# Design review: a nanobody against a gliding motility-associated protein

The target was the gliding motility-associated C-terminal domain-containing protein from Flavobacteriaceae.

Target sequence: MMDYPKYFTPNNDGYNDTWNIWSLKNQPESKIYIFDRFGKLIKQLSPAGEGWDGTFNGKPLPSTDYWFKAEYLDPKTGLNKEVNGHFSLKR

Starting nanobody (VHH, numbered sequentially along the chain): EVQLVESGGGLVQPGGSLTLSCAASGFTVSDYPNAWYRQAPGKKRELVAYIFPDGSTLYMKSVKGRFTISRDNAKNSVYLQMNSLRAEDTAVYYCAAINVDEEGYYWGQGTLVTVSS

Predicted structure:
């Protein structure tokens, strides 16, 4: 099972201010898509990037659950793999 | 300039089928996620389906198994095959492309689908 943060706190205190699947940072070509609870695609991330700060078009999004779809290379099989999950934005 | 032009809407009986097309220009469809949305009279625009650059798809529960989103990279086009249509599927259908780098949605003009006896 791939490890990922279950929440983040984008309050600019220097801790947990962004969300990413940091365990995949050695696969910079992997794609992570973040959706709101209604299925709206909000953000695409690279695991090697800075992560998502909880905003869309410069506006902070609500403290609630969000979903992700991650596409990455399984090192055991050499095949592309997809995993879905959710996490919480807490302000 | 980025453009999306939908076509293929029309009047169809319940249980019928339609294929919607979305011709794109100004960008390559396989580089970005594309979606179909729909808006029924008096309702908010809602997601129908996504197709991602790697070819994977996501569907709303209400259409899963009945609708198929697909892409033809040679024609720079996205399609929505709609089968087993119901009155509840009546809506204006919009094609969208999502430029994730700019957090922007690009929309077509919409094509009307009416499902009625």
């Amino acid at each position: 099972m791939m490890d990922y943060p279950k929440y983040f706190t984008p309050n600019n205190d220097g801790y947990n201010d962004t969300w990413n699947i940091w365990s995949l940072k050695n696969q910079p070509e992997s794609k992570i898509y973040i959706f709101d609870r209604f299925g709206k695609l909000i953000k695409q991330l690279s695991p090697a990037g800075e992560g998502w700060d909880g905003t869309f078009n410069g506006k902070p999004l609500p403290s609630t659950d969000y979903w992700f779809k991650a596409e990455y290379l399984d090192p055991k099989t050499g095949l592309n793999k997809e995993v879905n999950g959710h996490f919480s934005l807490k302000r | 300039e980025v453009q999306l032009v939908e076509s293929g809407g029309g009047l169809v009986q319940p249980g019928g089928s339609l294929t919607l097309s979305c011709a794109a220009s100004g960008f390559t469809v396989s580089d970005y996620p594309n979606a179909w949305y729909r808006q029924a009279p008096g309702k908010k625009r809602e997601l129908v389906a996504y197709i991602f650059p790697d070819g994977s798809t996501l569907y709303m529960k209400s259409v899963k198994g009945r609708f198929t989103i697909s892409r033809d990279n040679a024609k720079n086009s996205v399609y929505l095959q709609m089968n087993s249509l119901r009155a509840e599927d009546t809506a204006v259908y919009y094609c969208a492309a999502i430029n994730v780098d700019e957090e922007g949605y690009y929309w077509g003009q919409g094509t009307l689908v009416t499902v009625s006896s």

All structures and binding outcomes described here were computed predictions, not measurements.

## 1. p.Tyr105Ser

On a quick pass, p.Tyr105Ser seemed to hurt predicted binding badly compared with the starting design, the first reference. In CDR3, Tyr105 had rested against target Lys40 and hydrogen-bonded to the backbone of target Leu41. With serine, the binder could not be placed reliably, probably because such a short side chain could supply neither the ring's surface nor its reach. Tyr105 stayed.

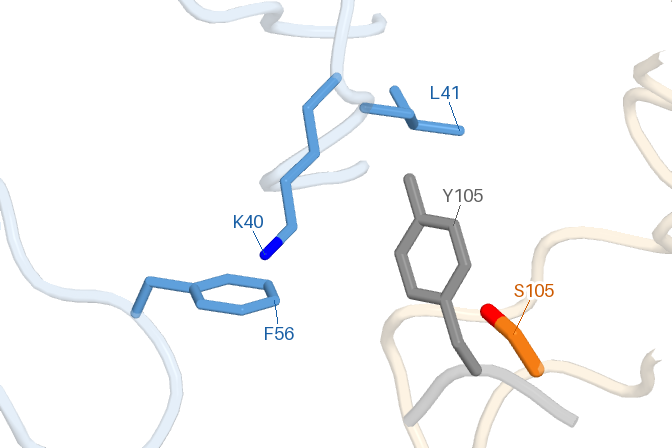
Binder p.Tyr105Ser beside target Lys40, Leu41 and Phe56, with the old side chain in gray, the new one in orange and target residues in blue. Here and below, any dashes link polar atoms that lie close in one sampled model; the description keeps to bonds found in a majority of the models.

## 2. p.Asp101Glu

The change p.Asp101Glu was expected to leave the strength of the complex about the same. Neither acid at this CDR3 position held a steady contact with the target, which may explain why the extra length mattered little. Elsewhere, binder Asp54 came to lie against target Glu71, without evident benefit. The reference was kept.

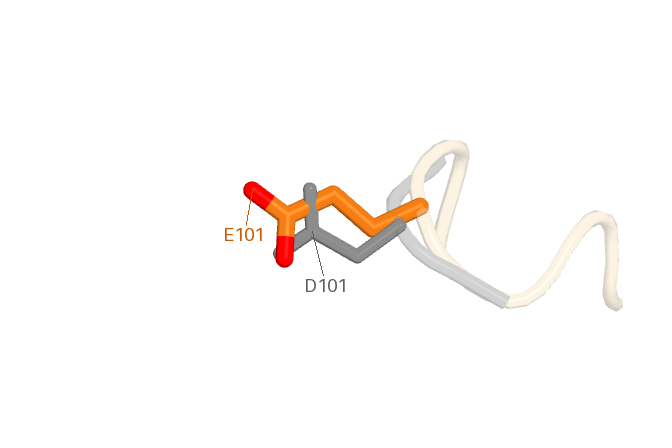
Binder p.Asp101Glu, with no target residue near enough to draw.

## 3. p.Asp54Thr and p.Glu102Gln

Applied together, p.Asp54Thr and p.Glu102Gln were predicted to be beneficial for binding. In CDR2, Asp54 had held a negative charge close to target Glu71. Neutral Thr54 instead touched and hydrogen-bonded to that glutamate, and binder Ser56 gained a hydrogen bond to it too. CDR3 residue 102 only grazed target Asn57, before and after. Relief of charge repulsion was a plausible cause, although this candidate alone could not separate the changes. It became the reference.

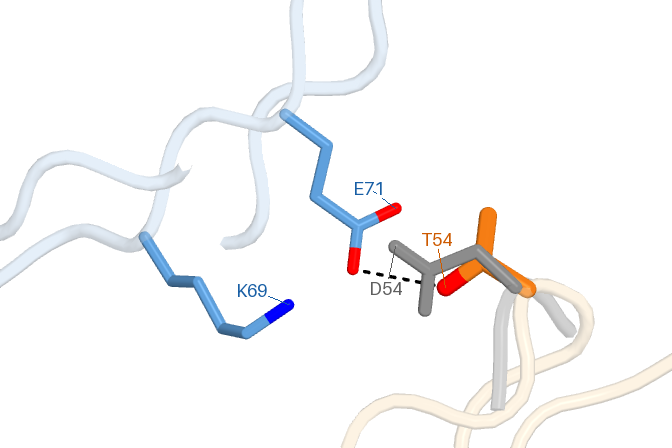
Binder p.Asp54Thr beside target Lys69 and Glu71.

## 4. p.Gly104Arg

At first look, p.Gly104Arg seemed to help modelled binding. Neither glycine nor arginine at this CDR3 position made a persistent contact with the target, so the contacts did not explain the gain. Arg104 was carried forward with Thr54 and Gln102 in the new reference.

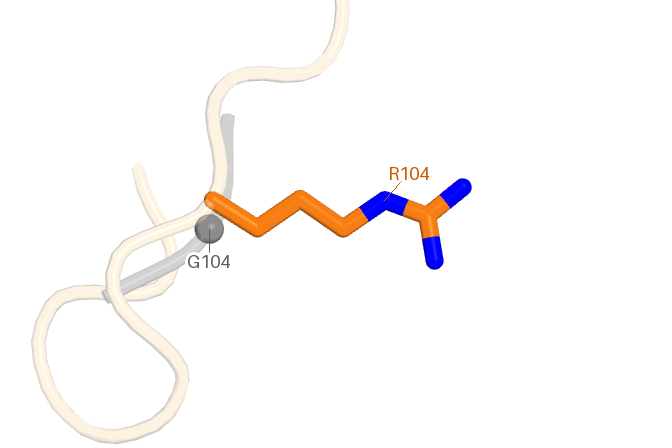
Binder p.Gly104Arg, with no target residue within drawing range.

## 5. p.Gln102Glu

The reversion p.Gln102Glu was expected to leave the complex about as strong as the reference. Either side chain merely brushed target Asn57. This indifference to charge at binder position 102 suggested that the gain in candidate 3 had come mainly from replacing Asp54. The reference retained Gln102.

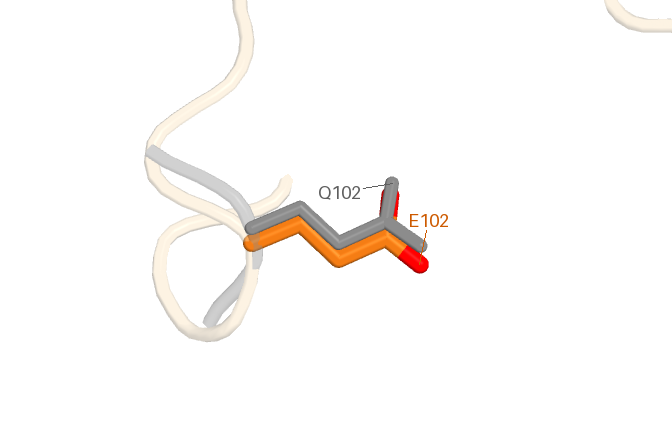
Binder p.Gln102Glu, with no target residue close enough to show.

## 6. p.Thr54Gly and p.Val100Ile

In this binder, p.Thr54Gly with p.Val100Ile was predicted to be roughly neutral for binding. Glycine gave up threonine's hydrogen bond and packing with target Glu71. In CDR3, Val100 had lain against target Leu41, Lys43 and Gln44, and the larger isoleucine exchanged the Gln44 contact for one with Ile42. Both changes may have been harmless, or their effects may have cancelled. Neither was adopted.

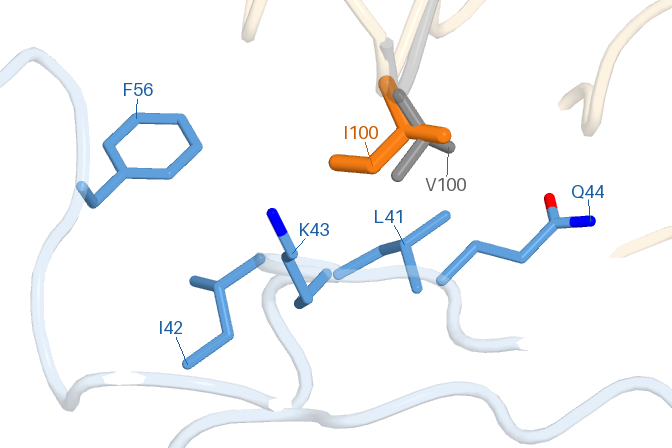
Binder p.Val100Ile among target Leu41, Ile42, Lys43, Gln44 and Phe56.

## 7. p.Pro33Ser and p.Val100Tyr

A quick pass on p.Pro33Ser with p.Val100Tyr showed a large loss in predicted binding. Pro33 in CDR1 and Val100 had both leaned on target Leu41, with the valine also meeting Lys43 and Gln44. The candidate had no dependable bound arrangement. Serine may have removed a rigid, nonpolar support, or tyrosine may have crowded the target strand, but neither could be singled out. The reference stood.

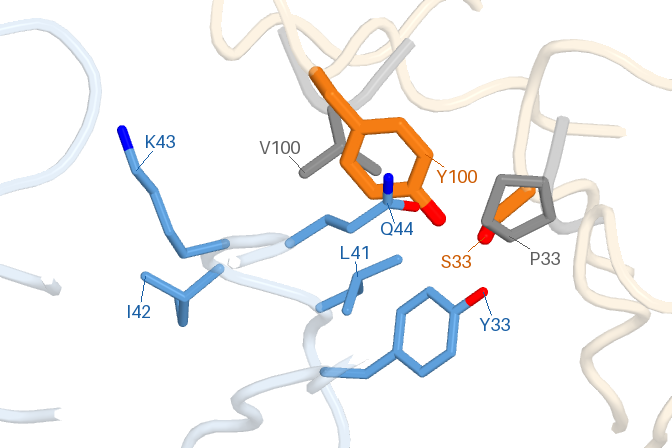
Binder p.Val100Tyr and p.Pro33Ser with target Tyr33 and Leu41 through Gln44.

## 8. p.Tyr50Gly and p.Ser56Ala

Together, p.Tyr50Gly and p.Ser56Ala were expected to weaken the complex greatly. In CDR2, Tyr50 had fitted against target Phe35 and Leu41 while hydrogen-bonding to the backbone of Gly39 and Leu41. Binder Ser56 had hydrogen-bonded to target Lys69 and Glu71. The changes stripped away an aromatic ring and both hydroxyls at once, and the binder's placement became uncertain. Their separate costs were unknown, and both were dropped.

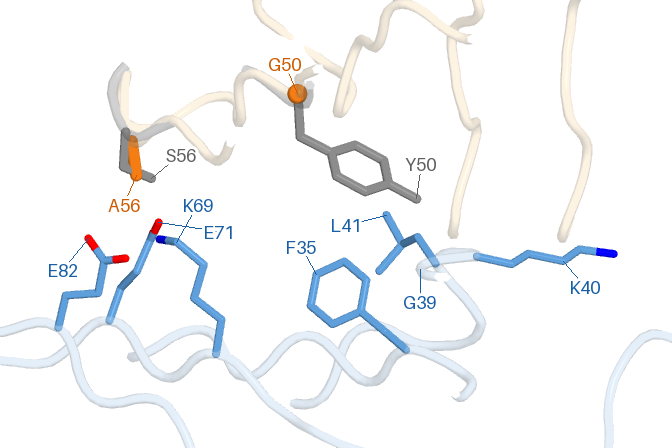
Binder p.Tyr50Gly and p.Ser56Ala laid onto the reference pose, near target Phe35, Gly39, Leu41, Lys69 and Glu71.

## 9. p.Tyr50Leu

Applied alone, p.Tyr50Leu was predicted to be detrimental to binding. Leucine kept only a faint contact with target Phe35 and had no hydroxyl to bond to the target backbone. Binder Phe52 also lost its contact with target Phe35, and binder Thr54 let go of target Glu71.

New contacts appeared in the binder framework: Tyr37 hydrogen-bonded to the backbone of target Gly39, Lys44 met target Phe38, and Leu47 formed a backbone-to-backbone hydrogen bond with that phenylalanine. This suggested a shifted binder whose gains did not cover its losses. Tyr50 was retained.

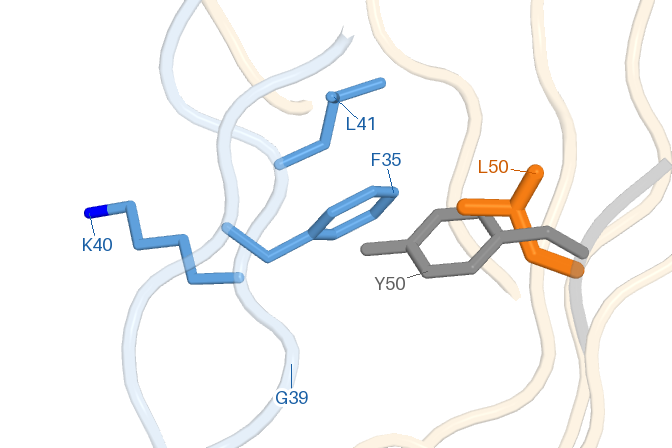
Binder p.Tyr50Leu facing target Phe35, Gly39, Lys40 and Leu41.

## 10. p.Glu103Lys

On a first reading, p.Glu103Lys seemed to hurt computed binding severely. Glu103 in CDR3 had nestled against target Phe56 and Asn57, with hydrogen bonds to Asn57, whereas lysine only skimmed the asparagine. The reversed charge may also have been repelled by target Lys43, the salt-bridge partner of Glu103 in the starting design. The change was set aside.

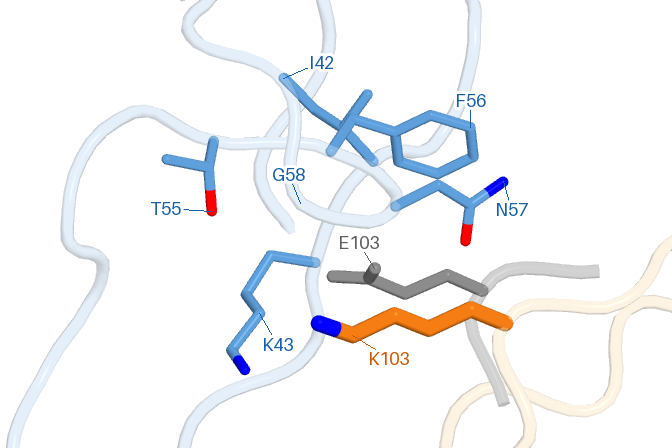
Binder p.Glu103Lys near target Ile42, Lys43 and Thr55 through Gly58.

## 11. p.Tyr50Asn

The change p.Tyr50Asn was expected to weaken the complex sharply. Asparagine made only glancing contact with target Phe35 and Gly39, losing tyrosine's close packing and its bonds to the target backbone. Since nonpolar leucine had also fallen short, the site appeared to favor a large ring combined with a far-reaching polar tip. The reference was unchanged.

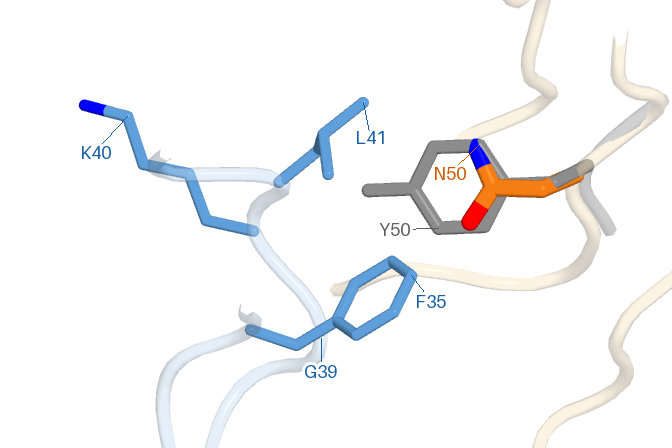
Binder p.Tyr50Asn beside target Phe35, Gly39, Lys40 and Leu41.

## 12. p.Ile98Thr

For this binder, p.Ile98Thr was predicted to be highly detrimental to binding. Both residues at this CDR3 position sat against target Leu41, so the contacts alone did not explain the large drop. Threonine, being smaller and more polar, may have covered the leucine less well or buried an unpaired hydroxyl. Ile98 stayed.

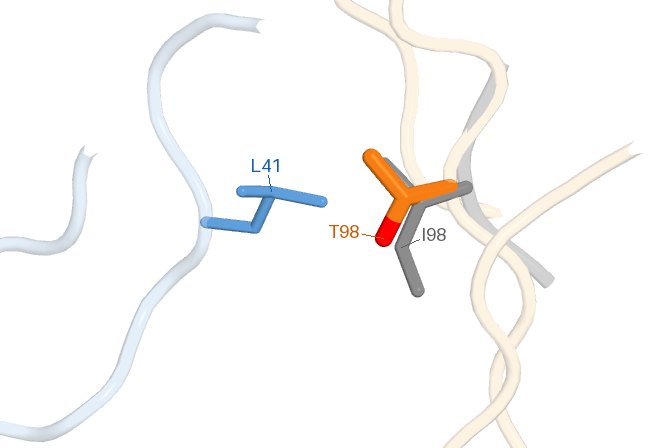
Binder p.Ile98Thr next to target Leu41.

## 13. p.Thr54Lys and p.Tyr105Leu

A quick look at p.Thr54Lys with p.Tyr105Leu indicated much poorer predicted binding. In the reference, Thr54 had engaged target Glu71, while Tyr105 had met target Lys40 and the Leu41 backbone. No trustworthy complex emerged, so any pairing of the new lysine with Glu71 could not be judged. Candidate 1 made the lost tyrosine a reasonable suspect, but Lys54 was never tested alone. Neither change was kept.

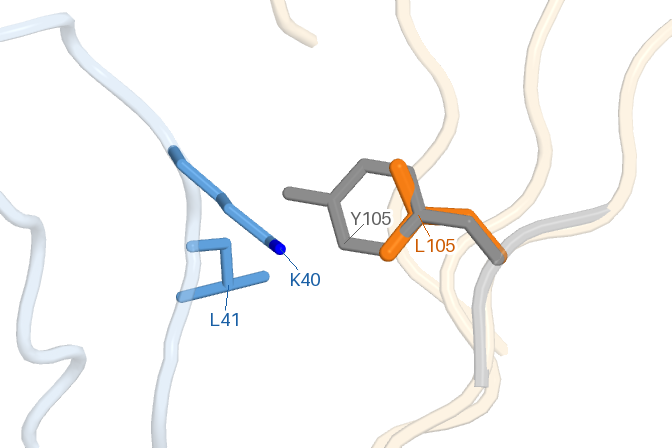
Binder p.Tyr105Leu laid onto the reference pose, with target Lys40 and Leu41.

## 14. p.Ser56Glu and p.Ile98Leu

The pair p.Ser56Glu and p.Ile98Leu was expected to give a far weaker complex. Binder Ser56 had bridged target Lys69 and Glu71, and binder Ile98 had covered target Leu41, but the candidate could not be positioned with confidence. Glutamate might have repelled Glu71, and leucine's different branching might have spoiled the fit against Leu41. The cause remained unresolved, and the reference stood.

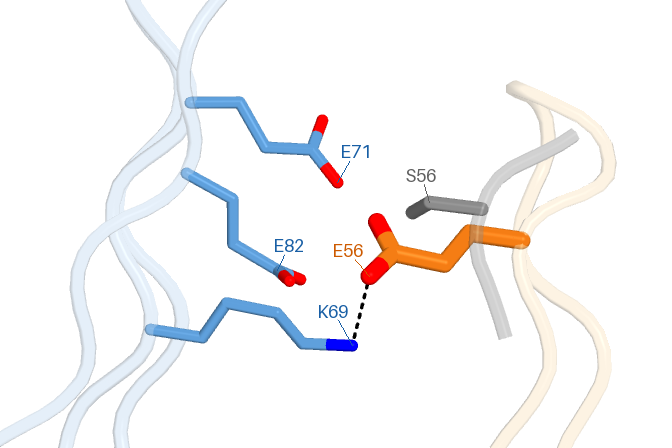
Binder p.Ser56Glu near target Lys69, Glu71 and Glu82.

## 15. p.Val100Ala and p.Glu103Asp

Applied jointly, p.Val100Ala and p.Glu103Asp were predicted to be about neutral for binding. Ala100 preserved valine's contacts with target Leu41, Lys43 and Gln44 and added a backbone-to-backbone hydrogen bond with Gln44. Asp103 stayed against target Phe56 and Asn57 and formed a salt bridge with Lys43. It still bonded to the Asn57 backbone, although the bond from its own backbone was lost.

Binder Pro33 also gained contact with target Tyr33, and the backbone of binder Asp101 bonded to target Lys43. Shorter side chains of similar chemistry thus seemed tolerated together, but were not carried forward.

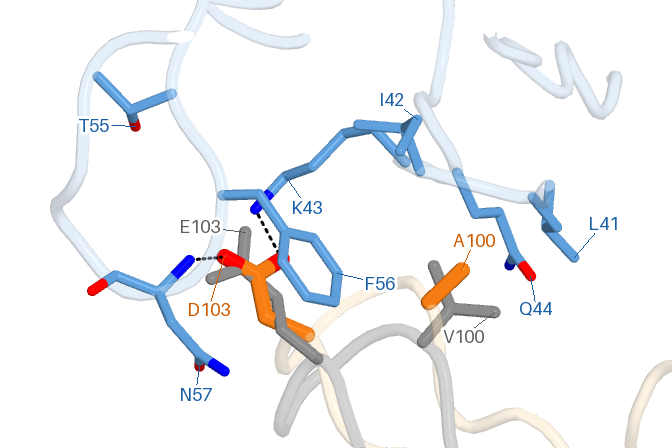
Binder p.Glu103Asp and p.Val100Ala with target Leu41 through Gln44 and Thr55 through Asn57.

## 16. p.Thr54Ala

On a quick pass, p.Thr54Ala seemed binding-neutral in the prediction. Alanine lost threonine's hydrogen bond to target Glu71 and scarcely reached that residue. Like the glycine in candidate 6, it suggested that removing the original negative charge mattered more than threonine's contacts. The reference kept Thr54.

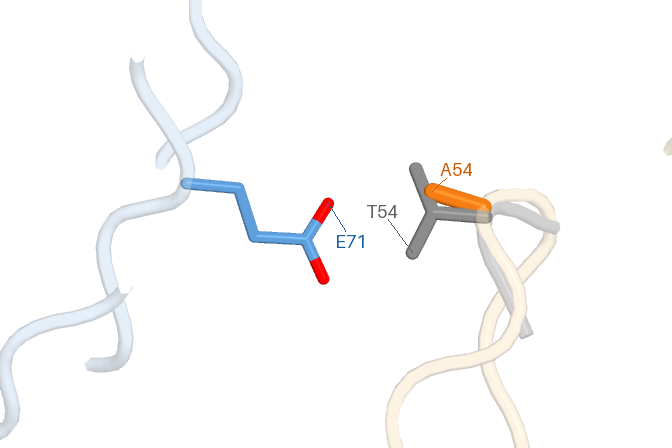
Binder p.Thr54Ala beside target Glu71.

## 17. p.Thr54Ser

The change p.Thr54Ser was expected to strengthen the complex. Serine preserved the hydrogen bond to target Glu71 without pressing against it as threonine had. One possible reading was that threonine's methyl group carried a cost that offset its hydrogen bond, which would also fit the tie with alanine. This candidate became the reference.

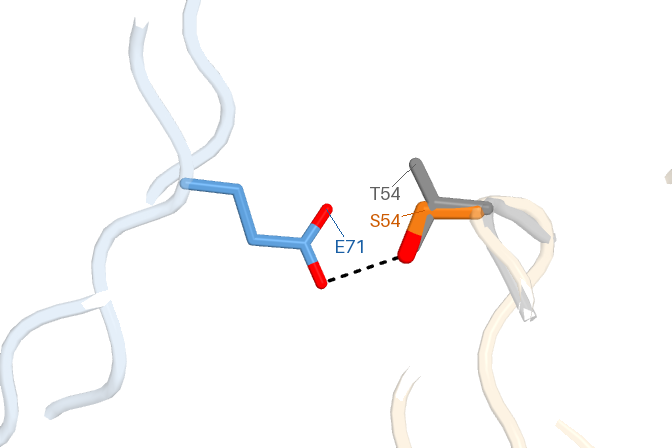
Binder p.Thr54Ser beside target Glu71.

## 18. p.Pro33Trp

Applied to this binder, p.Pro33Trp was predicted to be strongly detrimental to binding. The compact proline had tucked against target Leu41, whereas tryptophan yielded no convincing bound structure. Its bulk may have overfilled the space, or CDR1 may have needed proline's rigidity, a reading also compatible with candidate 7. Pro33 was retained.

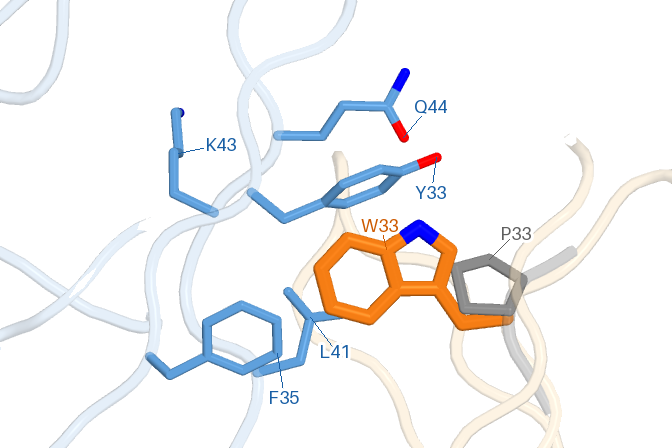
Binder p.Pro33Trp laid onto the reference pose, among target Tyr33, Phe35, Leu41, Lys43 and Gln44.

## The final design and what the predictions favored

Candidate 17 ranked best overall, with a confidently modelled interface and far better predicted binding than the starting design. It differed from the start by p.Asp54Ser, p.Glu102Gln and p.Gly104Arg.

Final sequence: EVQLVESGGGLVQPGGSLTLSCAASGFTVSDYPNAWYRQAPGKKRELVAYIFPSGSTLYMKSVKGRFTISRDNAKNSVYLQMNSLRAEDTAVYYCAAINVDQERYYWGQGTLVTVSS

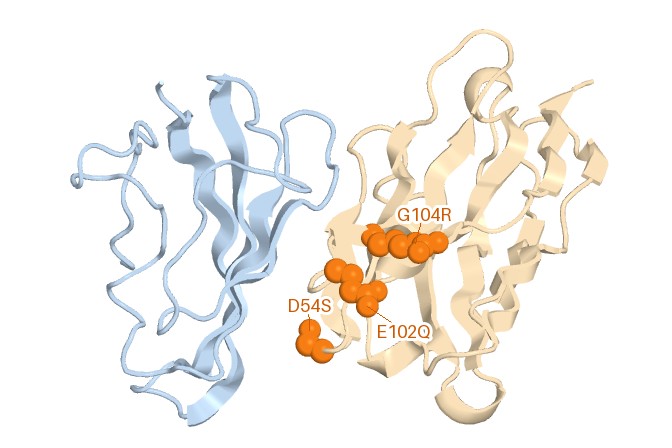
The whole final complex, with the target in pale blue, the binder in pale orange and side chains that differ from the start as orange spheres.

The predictions favored a close nonpolar fit around target Leu41, supplied by binder Pro33, Tyr50, Ile98 and Val100. Tyrosine was preferred at binder positions 50 and 105, where it combined ring packing with hydrogen bonding to the target backbone. Binder Phe52 and Leu58 extended the interface over target Phe35 and Lys69, and binder Leu47 met target Gly39, though none of these was varied.

Around that core, the predictions favored an acid at binder position 103, near target Lys43, Phe56 and Asn57, and small uncharged residues facing target Glu71. Serine did best at binder position 54, while Ser56 was only ever changed alongside another residue. Binder Arg104 was favored for reasons the contacts did not reveal, and positions 100 to 102 tolerated conservative changes.

The predictions argued against an acid at binder position 54, lysine at 103, threonine at 98, tryptophan at 33, and smaller replacements for either Tyr50 or Tyr105.